# A minibinder interface with a Streptomyces composite domain protein

## The starting design

The starting design was an 80-residue minibinder that lay with its second and third helices against a surface made mostly of loops. Its target was the aminodeoxyfutalosine deaminase/imidazolonepropionase-like composite domain-containing protein from Streptomyces. All structures and binding outcomes here were computed, not measured.

Target sequence: MPTLHAADGSPETAVLVDGARIAAVGPYEELAERYEDARLRRWPGILLPGLLNPYAPELLERTYHPDPREADTYGTEPITGERAAEILRSHPARLGASARRGVQRMLAHGTVAVAGELRSRAAQDAVRRAGLAIGQRPPNLPGPPSLSPTPLILLPRPTPGAPARFAVFDVPDTATLVRRGASTCVATVLDGRLAYRAR

Starting binder sequence: HELTEEEAEKLSKKNFKALKELKKLLKDFYKEGKVTKKQFDYHLLHIEELRAKLKNGALDPEVIAYNIIYVKHLVEKAAA

Modelled complex:
Amino acid sequence: MPTLHAADGSPETAVLVDGARIAAVGPYEELAERYEDARLRRWPGILLPGLLNPYAPELLERTYHPDPREADTYGTEPITGERAAEILRSHPARLGASARRGVQRMLAHGTVAVAGELRSRAAQDAVRRAGLAIGQRPPNLPGPPSLSPTPLILLPRPTPGAPARFAVFDVPDTATLVRRGASTCVATVLDGRLAYRAR
Amino acid sequence: HELTEEEAEKLSKKNFKALKELKKLLKDFYKEGKVTKKQFDYHLLHIEELRAKLKNGALDPEVIAYNIIYVKHLVEKAAA
Repeated sequence: MPTLHAADGSPETAVLVDGARIAAVGPYEELAERYEDARLRRWPGILLPGLLNPYAPELLERTYHPDPREADTYGTEPITGERAAEILRSHPARLGASARRGVQRMLAHGTVAVAGELRSRAAQDAVRRAGLAIGQRPPNLPGPPSLSPTPLILLPRPTPGAPARFAVFDVPDTATLVRRGASTCVATVLDGRLAYRAR
Repeated sequence: HELTEEEAEKLSKKNFKALKELKKLLKDFYKEGKVTKKQFDYHLLHIEELRAKLKNGALDPEVIAYNIIYVKHLVEKAAA
């Protein structure tokens, strides 16, 4: 059963997903009429092709993402720098679960592709299992590593037949997305799957 | 540091020129056999979408500028 995704703030770019692939892209009203049997998913905000995060090694191998059950020891926020290095050196078996939590944070920020060389098999597996695409890391990255890097890197909208990858941000336009950041993401779709949805 | 209105207009003008040059580079690489048809179609779509968003004001000029740098890097790597 195909699913028609539409964001209220970008009705001209609704996306019909069939299995793992894009079946059609176009105005919501036209697609809803043509594909009356499709399941409808309506979102607030704008639908975009999704973001590339170029900081995979920094965010997945050099950042420790605490387990919520460890909050009394580590808090809930990602740990970076020398403290992260010490935790991962002392507990190398934790890298896989930490990387998986980092990938979940990336998905919650509308990330559909990552870039940067990963050296750990555990981090590589976390990326692969989530279905994140691998992009190339741009030269001269302008900012510090972040789940919402600035400037944002946007992927092109896939054509029909391409894998279904996109994200929805609860903002009225992309200028607001830039100001408020990628934490405004309310849905991330990878290979037709709803990989993240805000509650 | 936010761009002034004048700086943003100047950057937008620069971005239009850069997108035109990037499109030409991609076409030249395709004619020379340095990129496949699949690579050509993918990058051309990317360039055209950036141009459309720049024309409509849908993306900040600084975001456009960085994405041009990124696409140029991808195109050059594909041709290497």

On binder helix 2, Y42, L45, H46 and E49 ran along target residues L154 to R157. In the binder's next loop, A58 met target T174 and L59 met target L154. On helix 3, binder N67 hydrogen bonded to the target backbone at L152 and L154, while V63, Y66, Y70, H73, L74 and K77 covered a target patch that included Q136, P138, P151 and I153.

Each variant was built from and compared with the reference, the best design up to that point. All substitutions were in the binder.

## Around target I153 and L154

The thing to know about L59->Q is that it weakened the predicted interaction. The leucine had rested against target L154, whereas the glutamine variant could not be placed reliably. A polar amide may have been a poorer neighbour for that hydrophobic side chain.

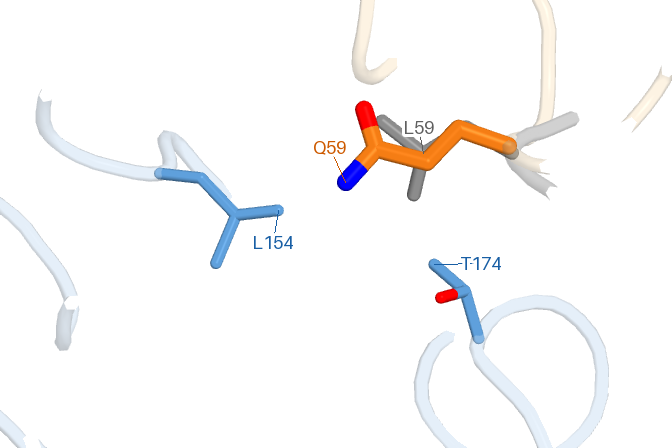
L59->Q beside target L154 and T174, with the old side chain gray, the new one orange and target residues blue. These views use one predicted model apiece and draw its polar contacts as dashes; the discussion ignores those that don't recur across predictions.

Y70->I was examined next, and modelled binding was diminished. The tyrosine had lain against target L52, P138 and I153 and hydrogen bonded to the backbone of target Q136. No dependable pose emerged with isoleucine, which was hydrophobic but probably too short to span this patch.

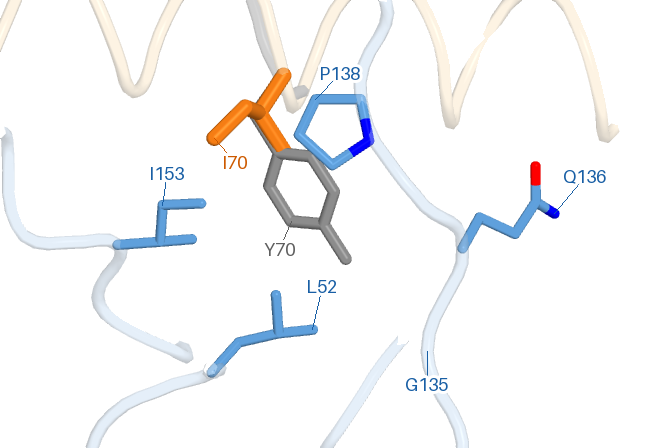
Y70->I laid onto the reference pose, near target L52, Q136, P138 and I153.

H46->M appeared to impair computed binding. The histidine had hydrogen bonded to the backbone of target L154 and touched target L155 and P156. The variant's placement was uncertain, but methionine's lack of a side-chain hydrogen bond donor was a plausible cause.

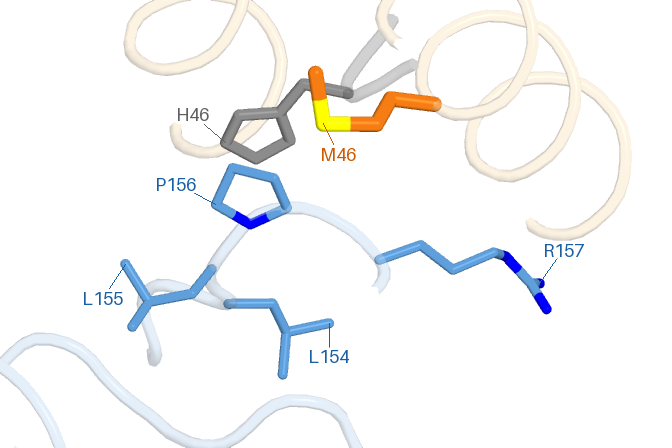
H46->M with target L154, L155, P156 and R157.

Introduced into the reference, Y70->T loosened predicted binding and left the complex poorly defined. Threonine kept a hydroxyl, but held it close to the helix, presumably out of reach of target Q136. It also offered no ring to cover target P138 and I153.

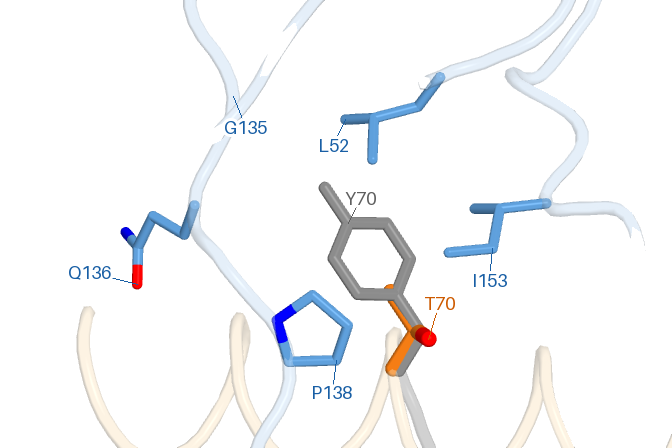
Y70->T laid onto the reference pose, facing target L52, Q136, P138 and I153.

After Y70->Q, modelled binding deteriorated, again without a trustworthy pose. Glutamine was longer than threonine and could form hydrogen bonds, so the three replacements together suggested that the broad aromatic ring mattered. The starting design remained the reference.

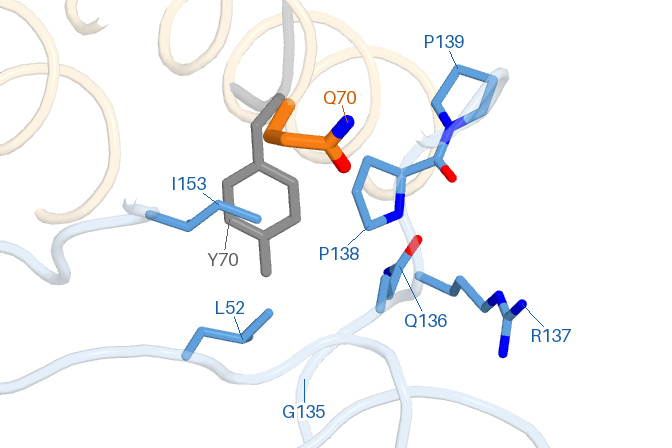
Y70->Q laid onto the reference pose, with target L52, G135 to P139 and I153.

## Helix 2 along target L154 to R157

The E49->D variant was predicted to be the far stronger binder, and it became the reference. Aspartate, like glutamate, leaned on target R157 and hydrogen bonded to its backbone. Elsewhere, binder L45 gained contact with target T159, and binder Y66 gained a hydrogen bond to the backbone of target N140. Shortening the acid by one methylene may have let the binder settle more snugly.

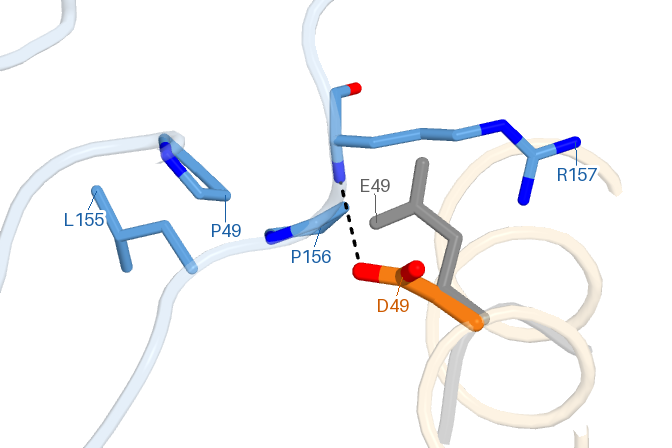
E49->D near target P49, L155, P156 and R157.

K53->Y strengthened the computed interaction and was carried forward. Both residues lay against target L154. The tyrosine ring probably gave that leucine a broader, more rigid nonpolar surface than the flexible, charged lysine had.

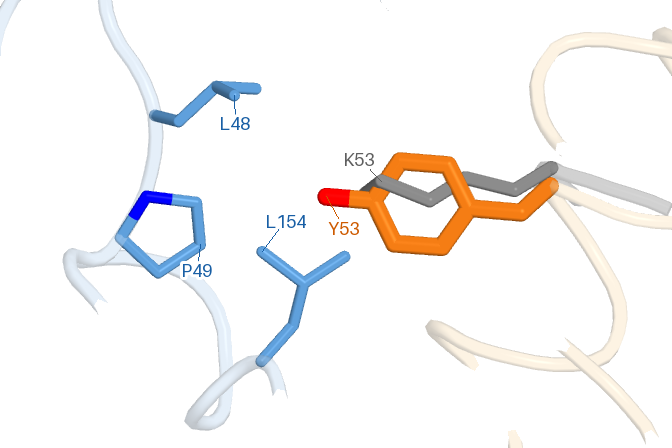
K53->Y beside target L48, P49 and L154.

L45->Y + I69->F was examined as a pair, and predicted binding was diminished. Binder Y45 touched target P156, R157 and T159, as leucine had. Binder I69 had only grazed target P139, whereas F69 rested on both P139 and N140, and binder L59 picked up contact with target L154. The added contacts did not explain the decline, which could not be assigned to either substitution. Neither was kept.

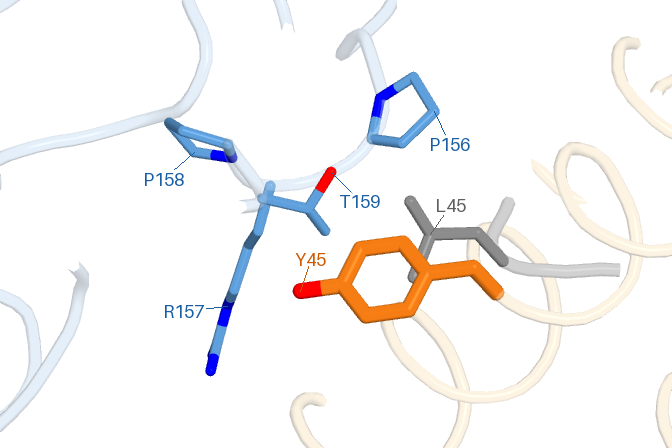
L45->Y with target P156 to T159.

## Helix 3 and the target's backbone

D60->M + Y66->F appeared to impair modelled binding. Methionine reached target V178, which aspartate had scarcely brushed, and binder L59 again met target L154. Phenylalanine kept the ring's contacts with target P138, P142, P151 and I153 but lost those with target N140, including the backbone hydrogen bond. The effects of the two substitutions could not be separated.

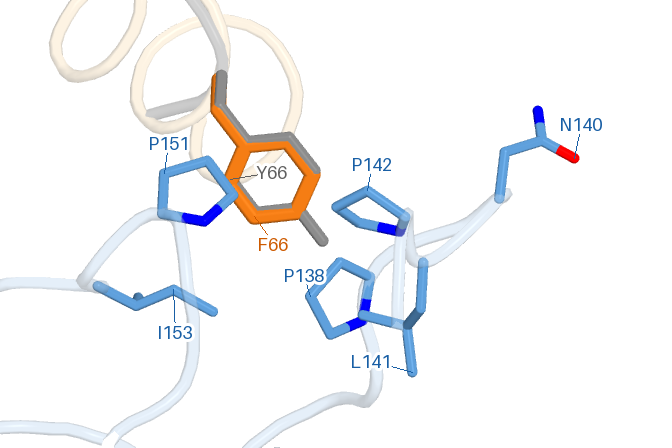
Y66->F among target P138, N140, P142, P151 and I153.

Engineered into the reference, N67->D greatly loosened predicted binding. The asparagine had hydrogen bonded to the backbone of target L152 and L154, and the aspartate variant had no reliable placement. An amide can both donate and accept hydrogen bonds, whereas a carboxylate only accepts. The substitution probably broke this pairing and put a negative charge beside a backbone carbonyl.

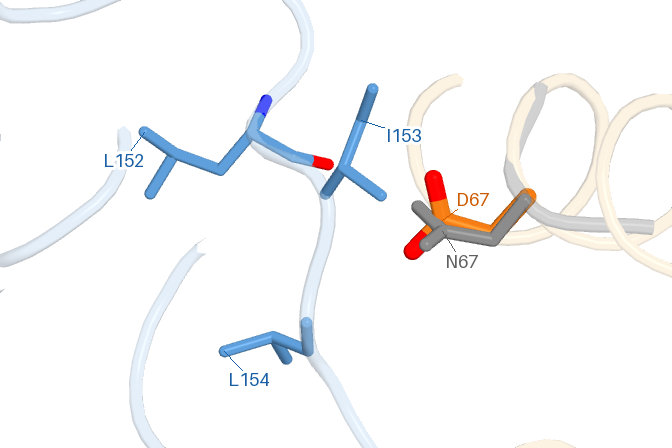
N67->D facing target L152, I153 and L154.

Computed binding deteriorated after Y66->M. Methionine still touched target P138, P142, P151 and I153, but no longer contacted or hydrogen bonded to target N140. Binder Y70 gained contact with target L52 and lost its bond to the backbone of target Q136. These shifts did not establish a cause, and the reference still carried only E49->D + K53->Y.

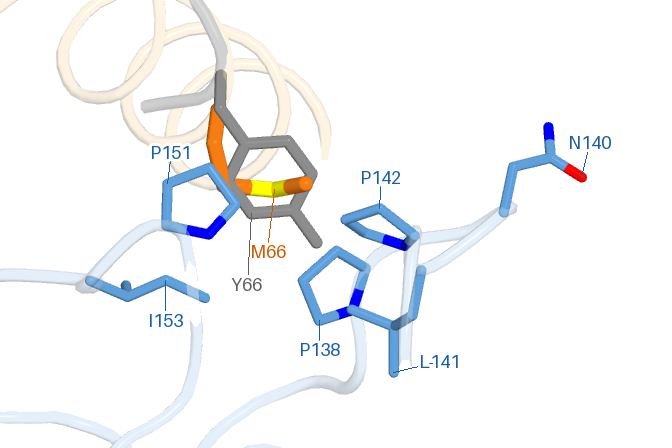
Y66->M among target P138, N140, P142, P151 and I153.

## Target R157 and T174

The D49->E variant, which restored the starting residue, was predicted to be the weaker binder. In the reference, aspartate had both a salt bridge with target R157 and a hydrogen bond to its backbone. Glutamate kept the salt bridge and packing but lost the hydrogen bond, and binder L45 parted from target T159. With charge unchanged, length seemed to be the deciding property, and D49 stayed.

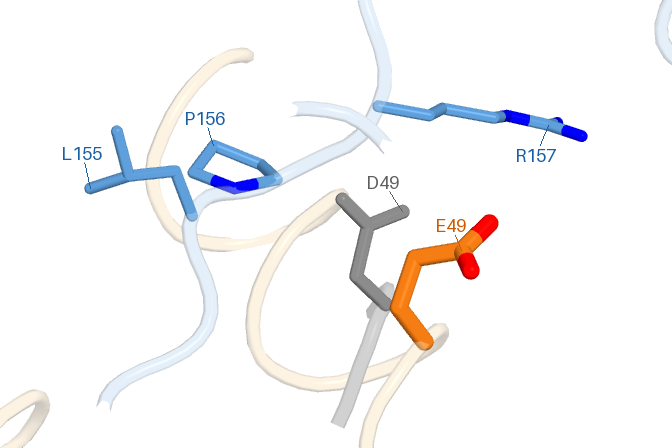
D49->E beside target L155, P156 and R157.

A58->Q weakened the modelled interaction and was dropped. The hydrogen bond to target T174 came from the binder's backbone and survived the substitution, so the contacts left this result unexplained.

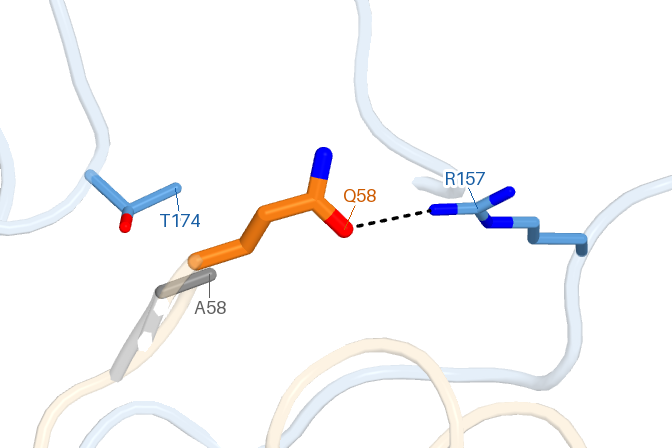
A58->Q near target R157 and T174.

## Helix 3 and the loop leading into it

When Y66->A + K77->R was examined, predicted binding was enhanced, and both were carried forward. Alanine retained target P142 and P151 but gave up P138, N140 and I153. Arginine rested on target Q136, as lysine had. Binder N67 now touched target I153, and binder I69 reached target P138 and L141. Meanwhile, binder Y70 lost its packing and hydrogen bond with target Q136, and binder H73 left target P139.

Removing the ring may have let neighbouring residues move in, although neither substitution could be credited alone. The hydrogen bonds to the target backbone at N140 and Q136 were evidently dispensable in this combination.

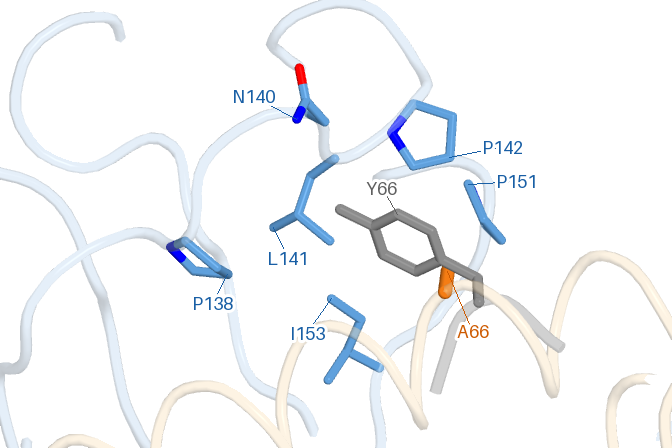
Y66->A with target P138, N140, L141, P142, P151 and I153.

D60->P appeared to improve computed binding and joined the reference. Aspartate had made no lasting contact with the target, whereas proline sat against target V178. Its nonpolar ring probably suited the valine and may also have stiffened the binder loop.

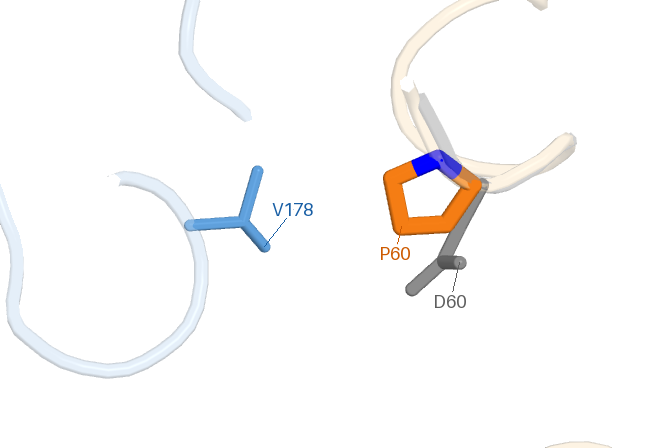
D60->P beside target V178.

Introduced into the reference, A66->G roughly preserved predicted binding. Alanine had rested on target P142 and P151, while glycine only skimmed target L141 and P151. The methyl group thus seemed to contribute little, and the reference kept A66.

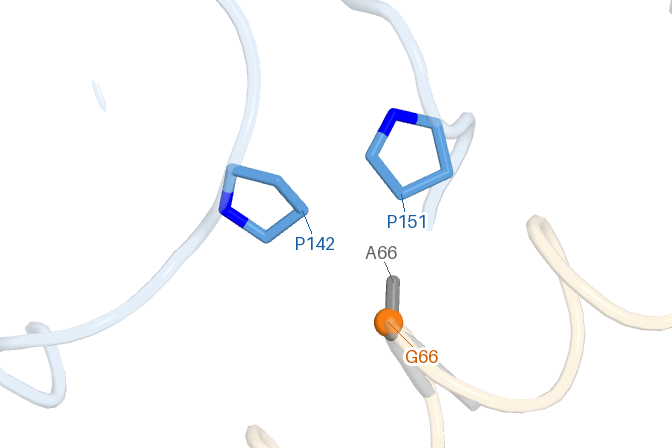
A66->G near target P142 and P151.

## The whole interface

The best design overall carried E49->D + K53->Y + D60->P + Y66->A + K77->R. It was predicted to bind far better than the starting design, and its interface was modelled with confidence.

Final binder sequence: HELTEEEAEKLSKKNFKALKELKKLLKDFYKEGKVTKKQFDYHLLHIEDLRAYLKNGALPPEVIAANIIYVKHLVERAAA

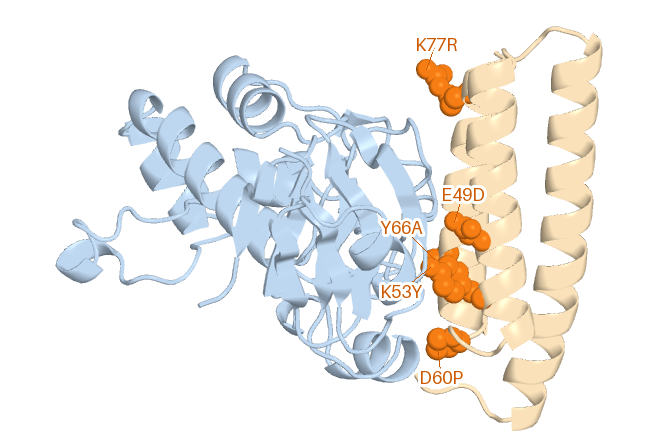
The final complex, with the target pale blue, the binder pale orange and side chains that differ from the start as orange spheres.

## What the target wanted from a binder

The predictions favored polar groups matched to the target's backbone between L152 and R157: histidine at binder position 46, a short acid at 49 and a neutral amide at 67. Around these they favored nonpolar cover, with binder Y53 on target L154, binder P60 on target V178, and binder Y70 across target L52, P138 and I153. Binder Y42 and L45 also covered target P156, though neither was varied alone.

A small residue at binder position 66 was favored together with R77, which hydrogen bonded to target Q136 in the final model. That combination also had binder I69 against target P138 and L141.

The predictions argued most strongly against aspartate at binder position 67 and also against glutamate at 49, methionine at 46 or 66, glutamine at 58 or 59, and each nonaromatic residue tried at 70. Extra contact was not enough by itself: both pairs that added packing through F69 or M60 lowered predicted binding.